# Nanobody side chains at a peptidase-domain interface

The starting design is a nanobody (VHH) that lays its CDR3 loop across strands and loops of its target, a peptidase S24/S26A/S26B/S26C domain-containing protein.

Target sequence: MDDGAPLPAAAGPGPGMAAVALYDVEGAAGDGRSLEGERVEGELYFPEAQLAALGVSPGQVAGVKVRGDSMEGTLDDGDWVLVDLANRDPRRSGVFLLWQSGERRIKRVQRLPGGALQLISDNTHYPPEMIRPEDMRDVEILGRCEVRIGRVS

Starting nanobody: ELQLVESGGGLVQAGGSLTVSCAASGFTVSEFILGWSRQAPGKERELVAAILRDGSTRYADTVKGRFTISRDNAKNTLYLQMNSLKPEDTAMYYCAARPGTSDWLILLLFDYWGQGTQVTVSG

Predicted structure:
């Protein structure tokens, strides 16, 4: 739906396109005083309809770089994932971007009866972790990882 | 129902000061991460200040040292004190709120927004 005249844009995407900002989980850790920890490393551009078809909310999506091997089998070190920041409810299990006590993590999350969460590394070298309901104040689900972008090796 | 209502915008001379306010209802301000964003004509919205649940604050480099975010829990109100104003501070200023504890991706994770209050700085 084209709802207006084109606006002058400094290097923005065209109509019907969305820019997806790229972030690194190992970017500058917050020093407690600056917003610079939200630094964008670049952008990818997608048609809005394509993001929607992939199940990702245009306008509330971040690209996040995968670091480490804990999700090997599903995500490799150096992959980018598109994270739907509007989808933060793990009622169905899936892979999520988490914030846990100052750490940025990507894990498979399964909601358990009684409100606990199980955090699963798809690399079975790493044991699963359980977050009990009383410990939930230290955990925040930031969004569901929906799309992986990686090099073919 | 959660509501955020900004006030206090207006016209001010460069170098001057202005405080904008955001009255919250339907939630307790100390239980949310709160912020001020601004959007100038033809530009993208930018986060200028945030205050976390523990009271710690964050600022964009463009306003650091000039702007102060604060909250008054008794009045359930968020403030932005703006000093040494410049013409480039001219924008619609929006109050925003989100539940949660993360200090990462703050701008992208705000769930609730006010309607905005205009601040115009004349040179």
């Amino acid at each position: 739906m084209d709802d207006g005249a084109p606006l002058p844009a400094a290097a923005g995407p065209g109509p019907g396109m969305a820019a997806v900002a790229l972030y690194d989980v190992e970017g500058a850790a917050g020093d407690g005083r600056s917003l610079e920890g939200e630094r964008v490393e670049g952008e990818l551009y997608f048609p809005e309809a394509q993001l929607a078809a992939l199940g990702v909310s245009p306008g509330q999506v971040a690209g996040v770089k995968v670091r480490g091997d804990s999700m090997e089998g599903t995500l490799d070190d150096g992959d980018w994932v598109l994270v739907d920041l509007a989808n933060r409810d793990p009622r169905r299990s899936g892979v999520f971007l988490l914030w846990q006590s100052g750490e940025r993590r990507i894990k498979r999350v399964q909601r358990l009866p009684g409100g606990a969460l199980q955090l699963i590394s798809d690399n079975t070298h790493y044991p699963p972790e359980m977050i009990r309901p009383e410990d939930m104040r230290d955990v925040e689900i930031l969004g569901r990882c929906e799309v992986r972008i990686g090099r073919v090796s | 129902e959660l509501q955020l209502v900004e006030s206090g915008g207006g016209l001010v001379q460069a170098g001057g000061s202005l405080t904008v306010s955001c009255a919250a209802s339907g939630f307790t301000v100390s239980e949310f991460i709160l912020g001020w964003s601004r959007q100038a004509p033809g530009k993208e919205r930018e986060l200028v200040a945030a205050i976390l649940r523990d009271g710690s604050t964050r600022y964009a480099d463009t306003v650091k040292g000039r702007f102060t975010i604060s909250r008054d829990n008794a009045k359930n109100t968020l403030y932005l004190q703006m000093n040494s104003l410049k013409p480039e501070d001219t924008a619609m200023y929006y109050c925003a709120a989100r539940p949660g504890t993360s200090d990462w991706l703050i701008l992208l994770l705000f769930d609730y927004w006010g309607q905005g209050t205009q601040v115009t700085v004349s040179g």

Numbering is sequential along each chain, not by antibody convention. In CDR3, binder Trp104 sits among target Tyr23, Val25, Leu97 and Leu142, while binder Arg98 and Asp111 form salt bridges with target Glu140 and Arg88, respectively. CDR2 runs alongside target Arg33 to Leu35. All edits are to the binder. The structures and binding effects described here are computed, not measured.

## The CDR3 core

Trial 1. Where does Trp104Glu + Ile106Tyr land relative to the starting design?

Prediction: Far below it, so the start remains the running best. Binder Trp104 occupies a largely hydrophobic patch, and the Ile106 backbone hydrogen-bonds to target Glu38. The variant cannot be placed reliably. Swapping a large ring for a charge is a plausible cause, though neither edit is tested alone.

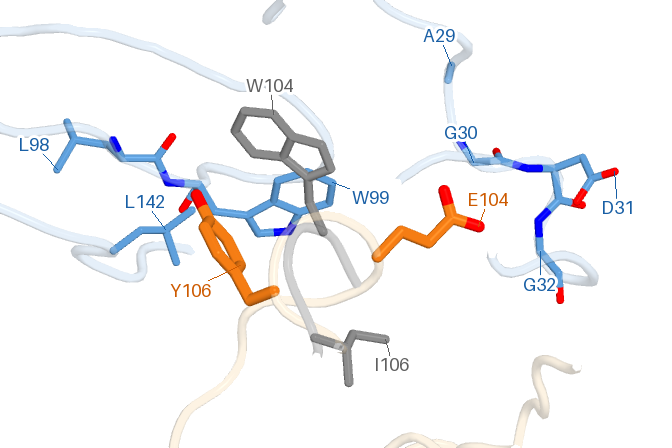
Trp104Glu + Ile106Tyr laid onto the earlier pose, with old side chains gray, new ones orange and target residues, including Trp99 and Leu142, blue. In every panel, a dashed line is a polar contact in that particular model; the discussion ignores those that don't recur across predictions.

Trial 2. What happens to binding if we go with Gly100Asn + Leu108Trp?

Prediction: It is expected to get much weaker. Beforehand, binder Gly100 grazes target Glu140, and binder Leu108 rests against target Tyr23 and Leu85. Both replacements add bulk and may crowd the loop, but no dependable structure shows this.

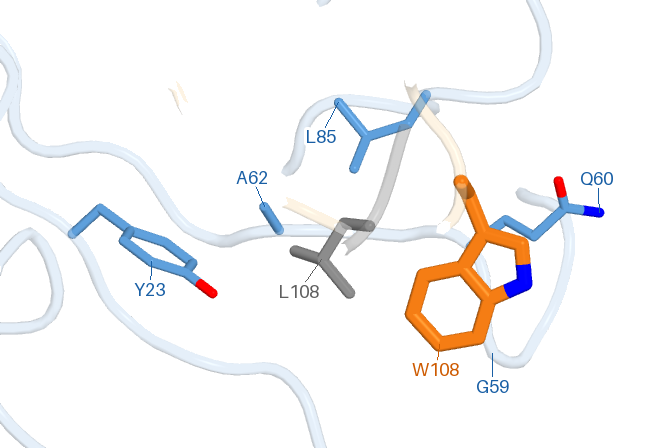
Leu108Trp near target Tyr23, Gln60 and Leu85.

## CDR2 and the flanks of CDR3

Trial 3. True or false: Arg58Gly + Asp103Asn would outperform the running best.

Prediction: False, it would underperform. Binder Arg58 lies along target Arg33 to Leu35, and binder Asp103 meets target Trp99. The variant's placement is uncertain; losing either the long side chain or the negative charge could matter.

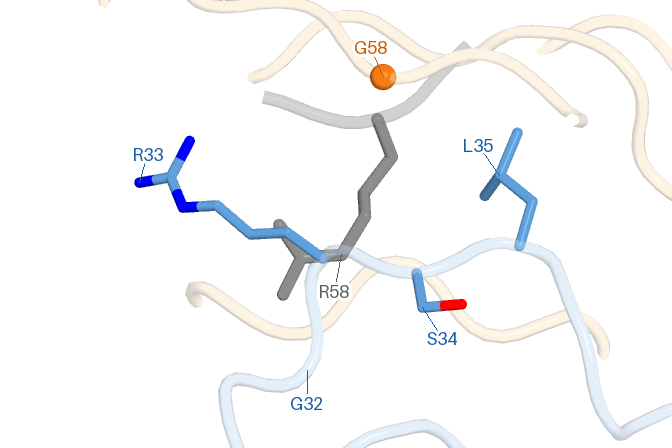
Arg58Gly beside target Arg33, Ser34 and Leu35.

Trial 4. Where does Tyr59Trp + Thr101Ile land relative to the running best?

Prediction: Above it, and both edits carry forward. Binder Ile101 keeps threonine's backbone hydrogen bond to target Glu140 and adds packing against target Trp99 and Asp138 to Glu140, which probably suits its larger, nonpolar side chain. Binder Trp59 keeps the backbone pairing with target Leu35 and extends it to Arg33. Either edit could supply the gain.

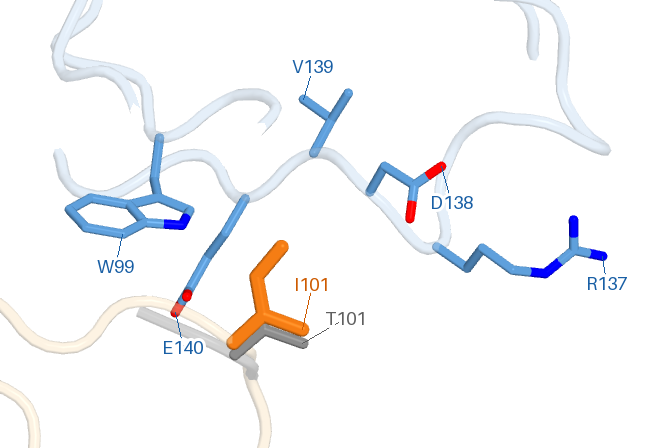
Thr101Ile near target Trp99, Asp138 and Val139.

Trial 5. What happens to binding with Ile101Lys + Leu108Asn?

Prediction: It is roughly unchanged, and neither edit is kept. Binder Lys101 still meets target Trp99 but trades isoleucine's other packing for contact with target Arg137, including a hydrogen bond to its backbone. Binder Asn108 leaves target Tyr23 and bonds to the backbone of target Gly59. Gains and losses may cancel.

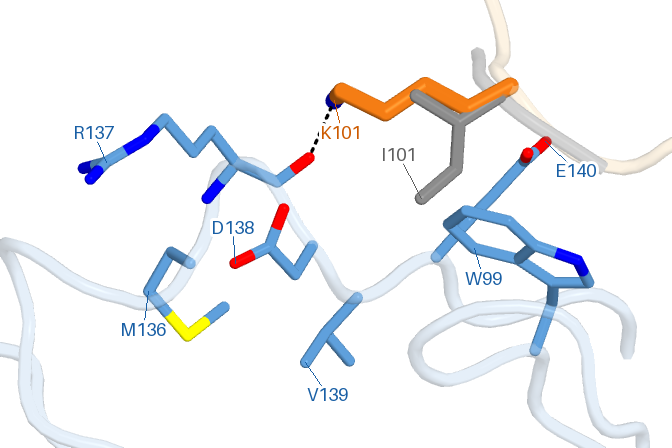
Ile101Lys near target Trp99 and Arg137.

Trial 6. True or false: Arg58Gln + Leu108Gln would outperform the running best.

Prediction: True, and it becomes the running best. Binder Gln58 touches target Arg33 and Leu35 as arginine did, but without a positive charge beside Arg33. Binder Gln108 stays against target Leu85 and exchanges target Tyr23 for Gln60. Neutral, polar side chains may suit both sites.

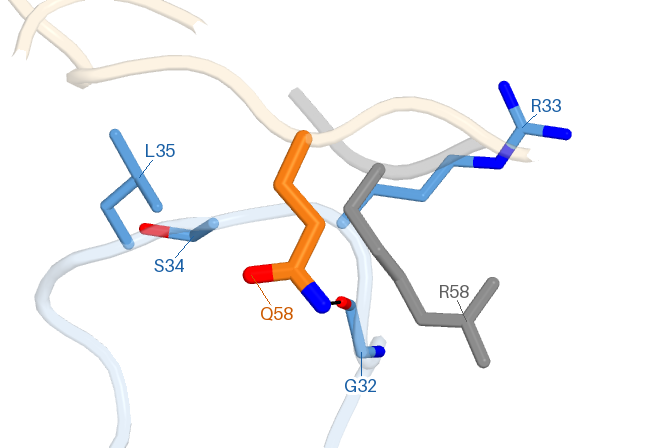
Arg58Gln beside target Arg33 and Leu35.

Trial 7. Where does Gln108His + Leu109Trp land relative to the running best?

Prediction: Far below it. Binder His108 loses glutamine's contacts with target Gln60 and Leu85 and finds no lasting partner. Binder Trp109 retains leucine's contact with target Leu85 and reaches Arg88. Adjacent rings may fit poorly here.

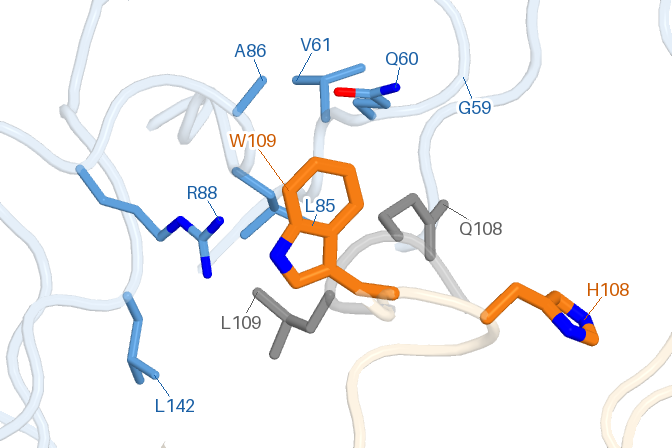
Gln108His + Leu109Trp near target Gln60, Leu85 and Arg88.

Trial 8. What happens to binding if we go with Gln58Met + Asp111Asn?

Prediction: Modelled binding gets weaker. Binder Met58 preserves the contacts with target Arg33 and Leu35, whereas neutral Asn111 cannot keep the salt bridge to target Arg88. The lost charge pair is the likelier cause.

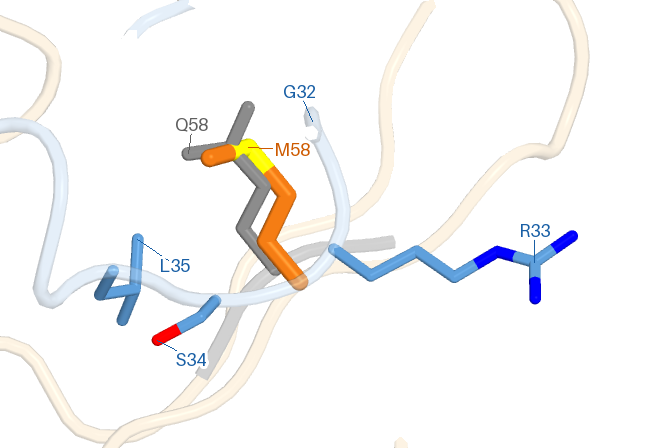
Gln58Met beside target Arg33 and Leu35.

## CDR3 along the target's strands

Trial 9. True or false: Gly100Ala + Asp103Asn would outperform the running best.

Prediction: False, it would fall far short. Binder Ala100, like glycine, only skims target Glu140. Binder Asn103 removes a negative charge near target Glu38 but makes little contact, just brushing target Trp99. The nanobody shifts and its Trp104 loses some packing, suggesting a disturbed loop.

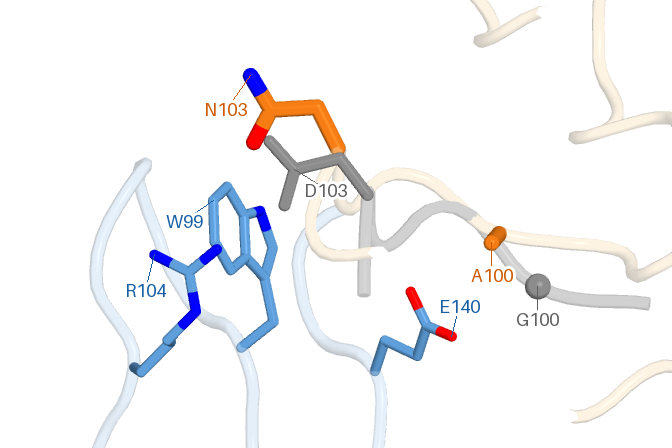
Gly100Ala + Asp103Asn near target Trp99, Arg104 and Glu140.

Trial 10. Where does Ile101Thr + Gln108Leu land relative to the running best?

Prediction: Far below it. Binder Thr101 keeps the backbone bond to target Glu140 but gives up packing against target Trp99, Asp138 and Val139. Binder Leu108 loses target Gln60. These reversions support the value of isoleucine and glutamine without separating their effects.

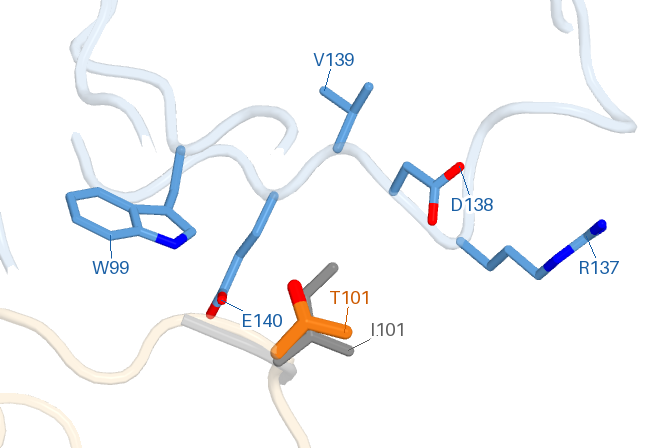
Ile101Thr near target Trp99, Asp138 and Val139.

Trial 11. What happens to binding with Arg98Ser + Ile106Val?

Prediction: It is expected to weaken sharply. Serine cannot reproduce binder Arg98's salt bridge to target Glu140, and valine shortens the side chain resting on target Tyr23. Either loss could contribute, but the new contacts are unresolved.

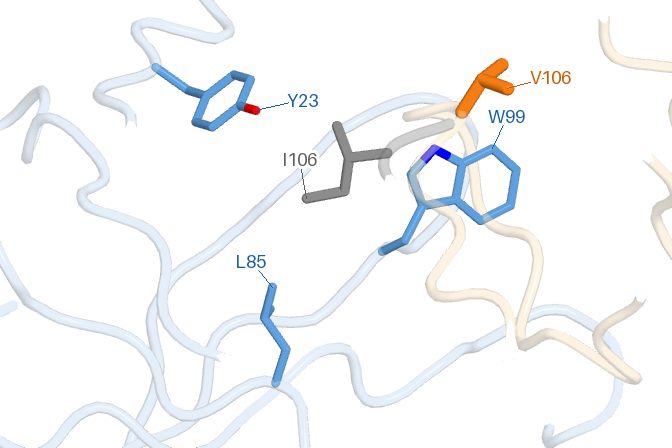
Ile106Val laid onto the earlier pose, with target Tyr23, Leu85 and Trp99.

Trial 12. True or false: Asp103Tyr + Trp104His would outperform the running best.

Prediction: False, it would underperform by a wide margin. Binder Asp103 lies near target Glu38, while binder Trp104 spans target Tyr23, Leu97 and their neighbours. No trustworthy arrangement emerges for the variant. Histidine may be too small and polar for this patch, and tyrosine may add its own cost.

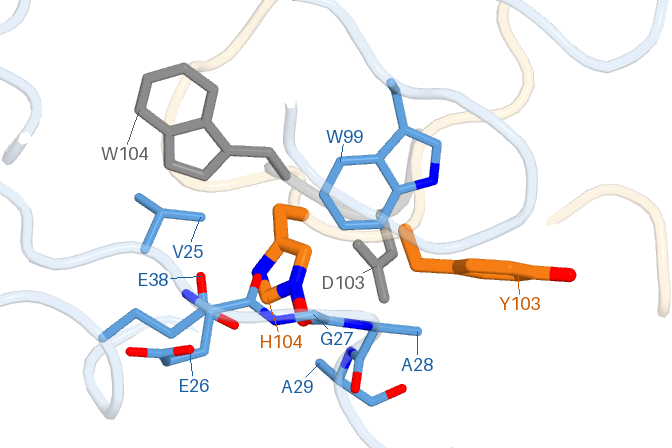
Asp103Tyr + Trp104His near target Val25, Glu38 and Trp99.

## The target's loops and charged rim

Trial 13. Where does Trp59Tyr + Leu105Val land relative to the running best?

Prediction: Above it, and both edits carry forward. Binder Val105 keeps leucine's contact with target Leu35 and adds backbone pairing with Glu36, perhaps because a shorter side chain lets the chains approach. Binder Tyr59 releases target Arg33 but still pairs with Leu35, so tryptophan appears dispensable there. Binder Asp103 gains a hydrogen bond to target Trp99.

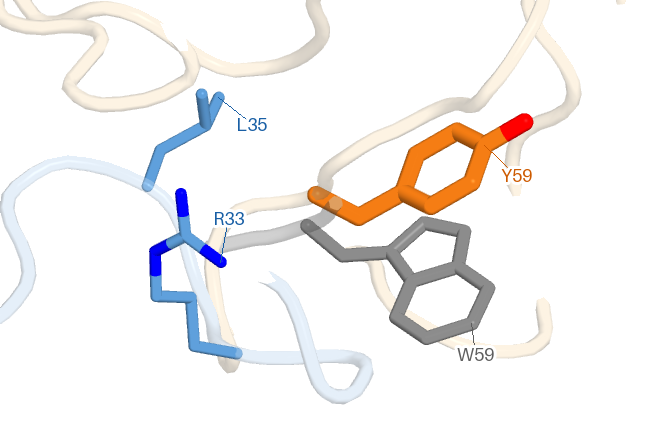
Trp59Tyr beside target Arg33 and Leu35.

Trial 14. What happens to binding if we go with Tyr59Arg + Asp111Ser?

Prediction: Computed binding gets weaker. Binder Arg59 maintains the backbone pairing with target Leu35, but binder Ser111 loses aspartate's salt bridge to target Arg88 and hydrogen bond to Gln60. As in trial 8, the missing carboxylate is a likely cause.

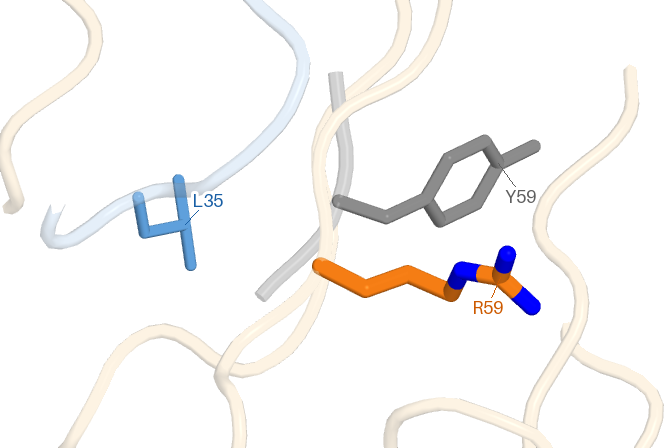
Tyr59Arg beside target Leu35.

Trial 15. True or false: Arg98Gly + Pro99Gly would outperform the running best.

Prediction: False, it would do far worse. Binder Arg98 pairs with target Glu140 and leans on target Arg88 despite their like charges; binder Pro99 hardly reaches the target. Glycines remove that pairing and probably loosen the loop, though the variant's position is uncertain.

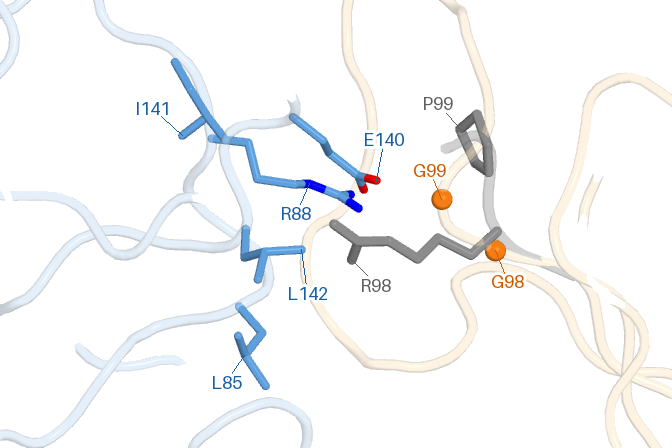
Arg98Gly + Pro99Gly laid onto the earlier pose, with target Arg88 and Glu140.

Trial 16. Where does Gln58Arg + Ile106Thr land relative to the running best?

Prediction: Far below it. Binder Thr106 replaces packing against target Tyr23 and Glu36 with a hydrogen bond to Tyr23. Binder Arg58 keeps target Leu35 and adds Ser34, and the nanobody shifts. Lost nonpolar contact or the restored positive charge could be responsible.

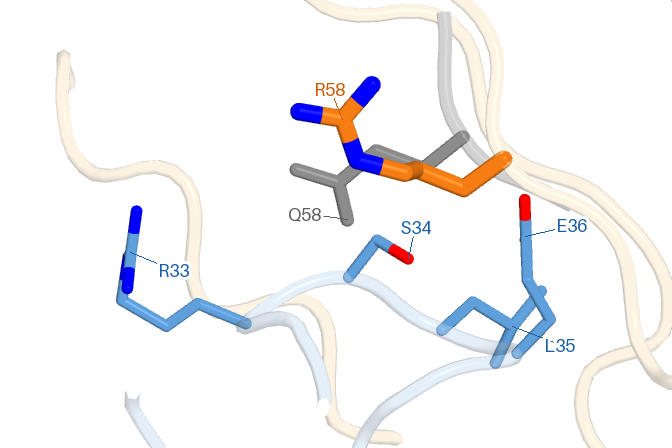
Gln58Arg beside target Arg33, Ser34 and Leu35.

Trial 17. What happens to binding with Asp103Pro + Val105Thr?

Prediction: It is expected to weaken. In the running best, binder Asp103 forms salt bridges with target Arg33 and Arg104 and a hydrogen bond to Trp99; proline merely rests against that tryptophan. Binder Thr105 retains little of valine's contact with target Leu35 and Glu36. Both losses plausibly contribute.

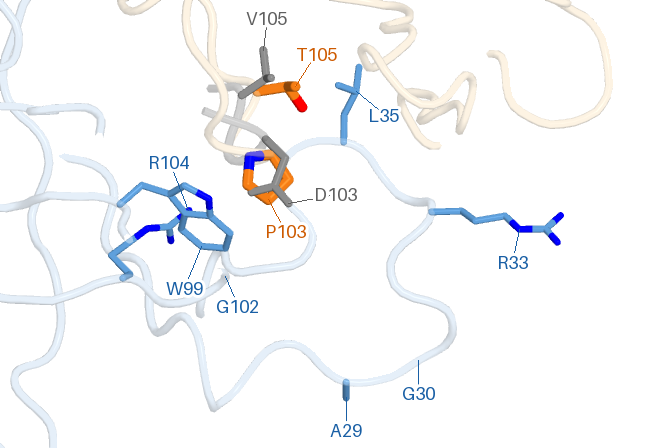
Asp103Pro + Val105Thr near target Arg33, Leu35, Trp99 and Arg104.

## The whole interface

The overall best design comes from trial 13 and is predicted to bind far better than the start. It carries Arg58Gln + Thr101Ile + Leu105Val + Leu108Gln.

Final nanobody: ELQLVESGGGLVQAGGSLTVSCAASGFTVSEFILGWSRQAPGKERELVAAILRDGSTQYADTVKGRFTISRDNAKNTLYLQMNSLKPEDTAMYYCAARPGISDWVILQLFDYWGQGTQVTVSG

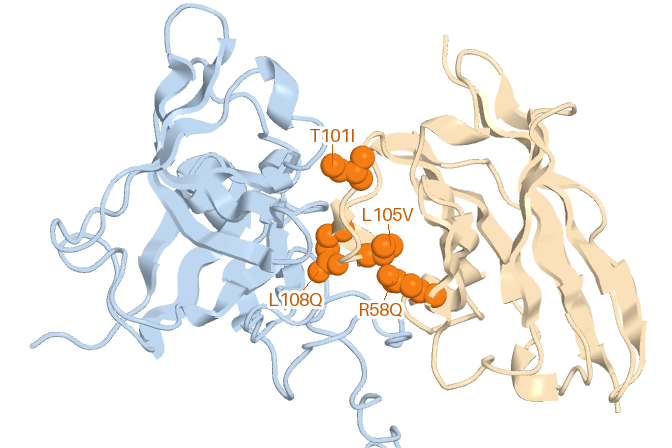
The final complex, with the target pale blue, the binder pale orange and side chains that differ from the start as orange spheres.

Because edits come in pairs, preferences at single positions are inferences. The predictions favor a hydrophobic CDR3 core: binder Trp104 in the patch around target Tyr23 and Leu97, with binder Ile101, Val105 and Ile106 against target Trp99, Leu35 and Tyr23, respectively.

Around that core they favor complementary charges: binder Arg98 with target Glu140, binder Asp103 with target Arg33 and Arg104, and binder Asp111 with target Arg88. Neutral glutamine appears to suit binder positions 58 and 108, while position 59 pairs with target Leu35 through its backbone.

The predictions argue against removing those charges, shrinking Trp104, putting threonine in the core's nonpolar positions, enlarging Gly100 or placing rings at binder positions 108 and 109.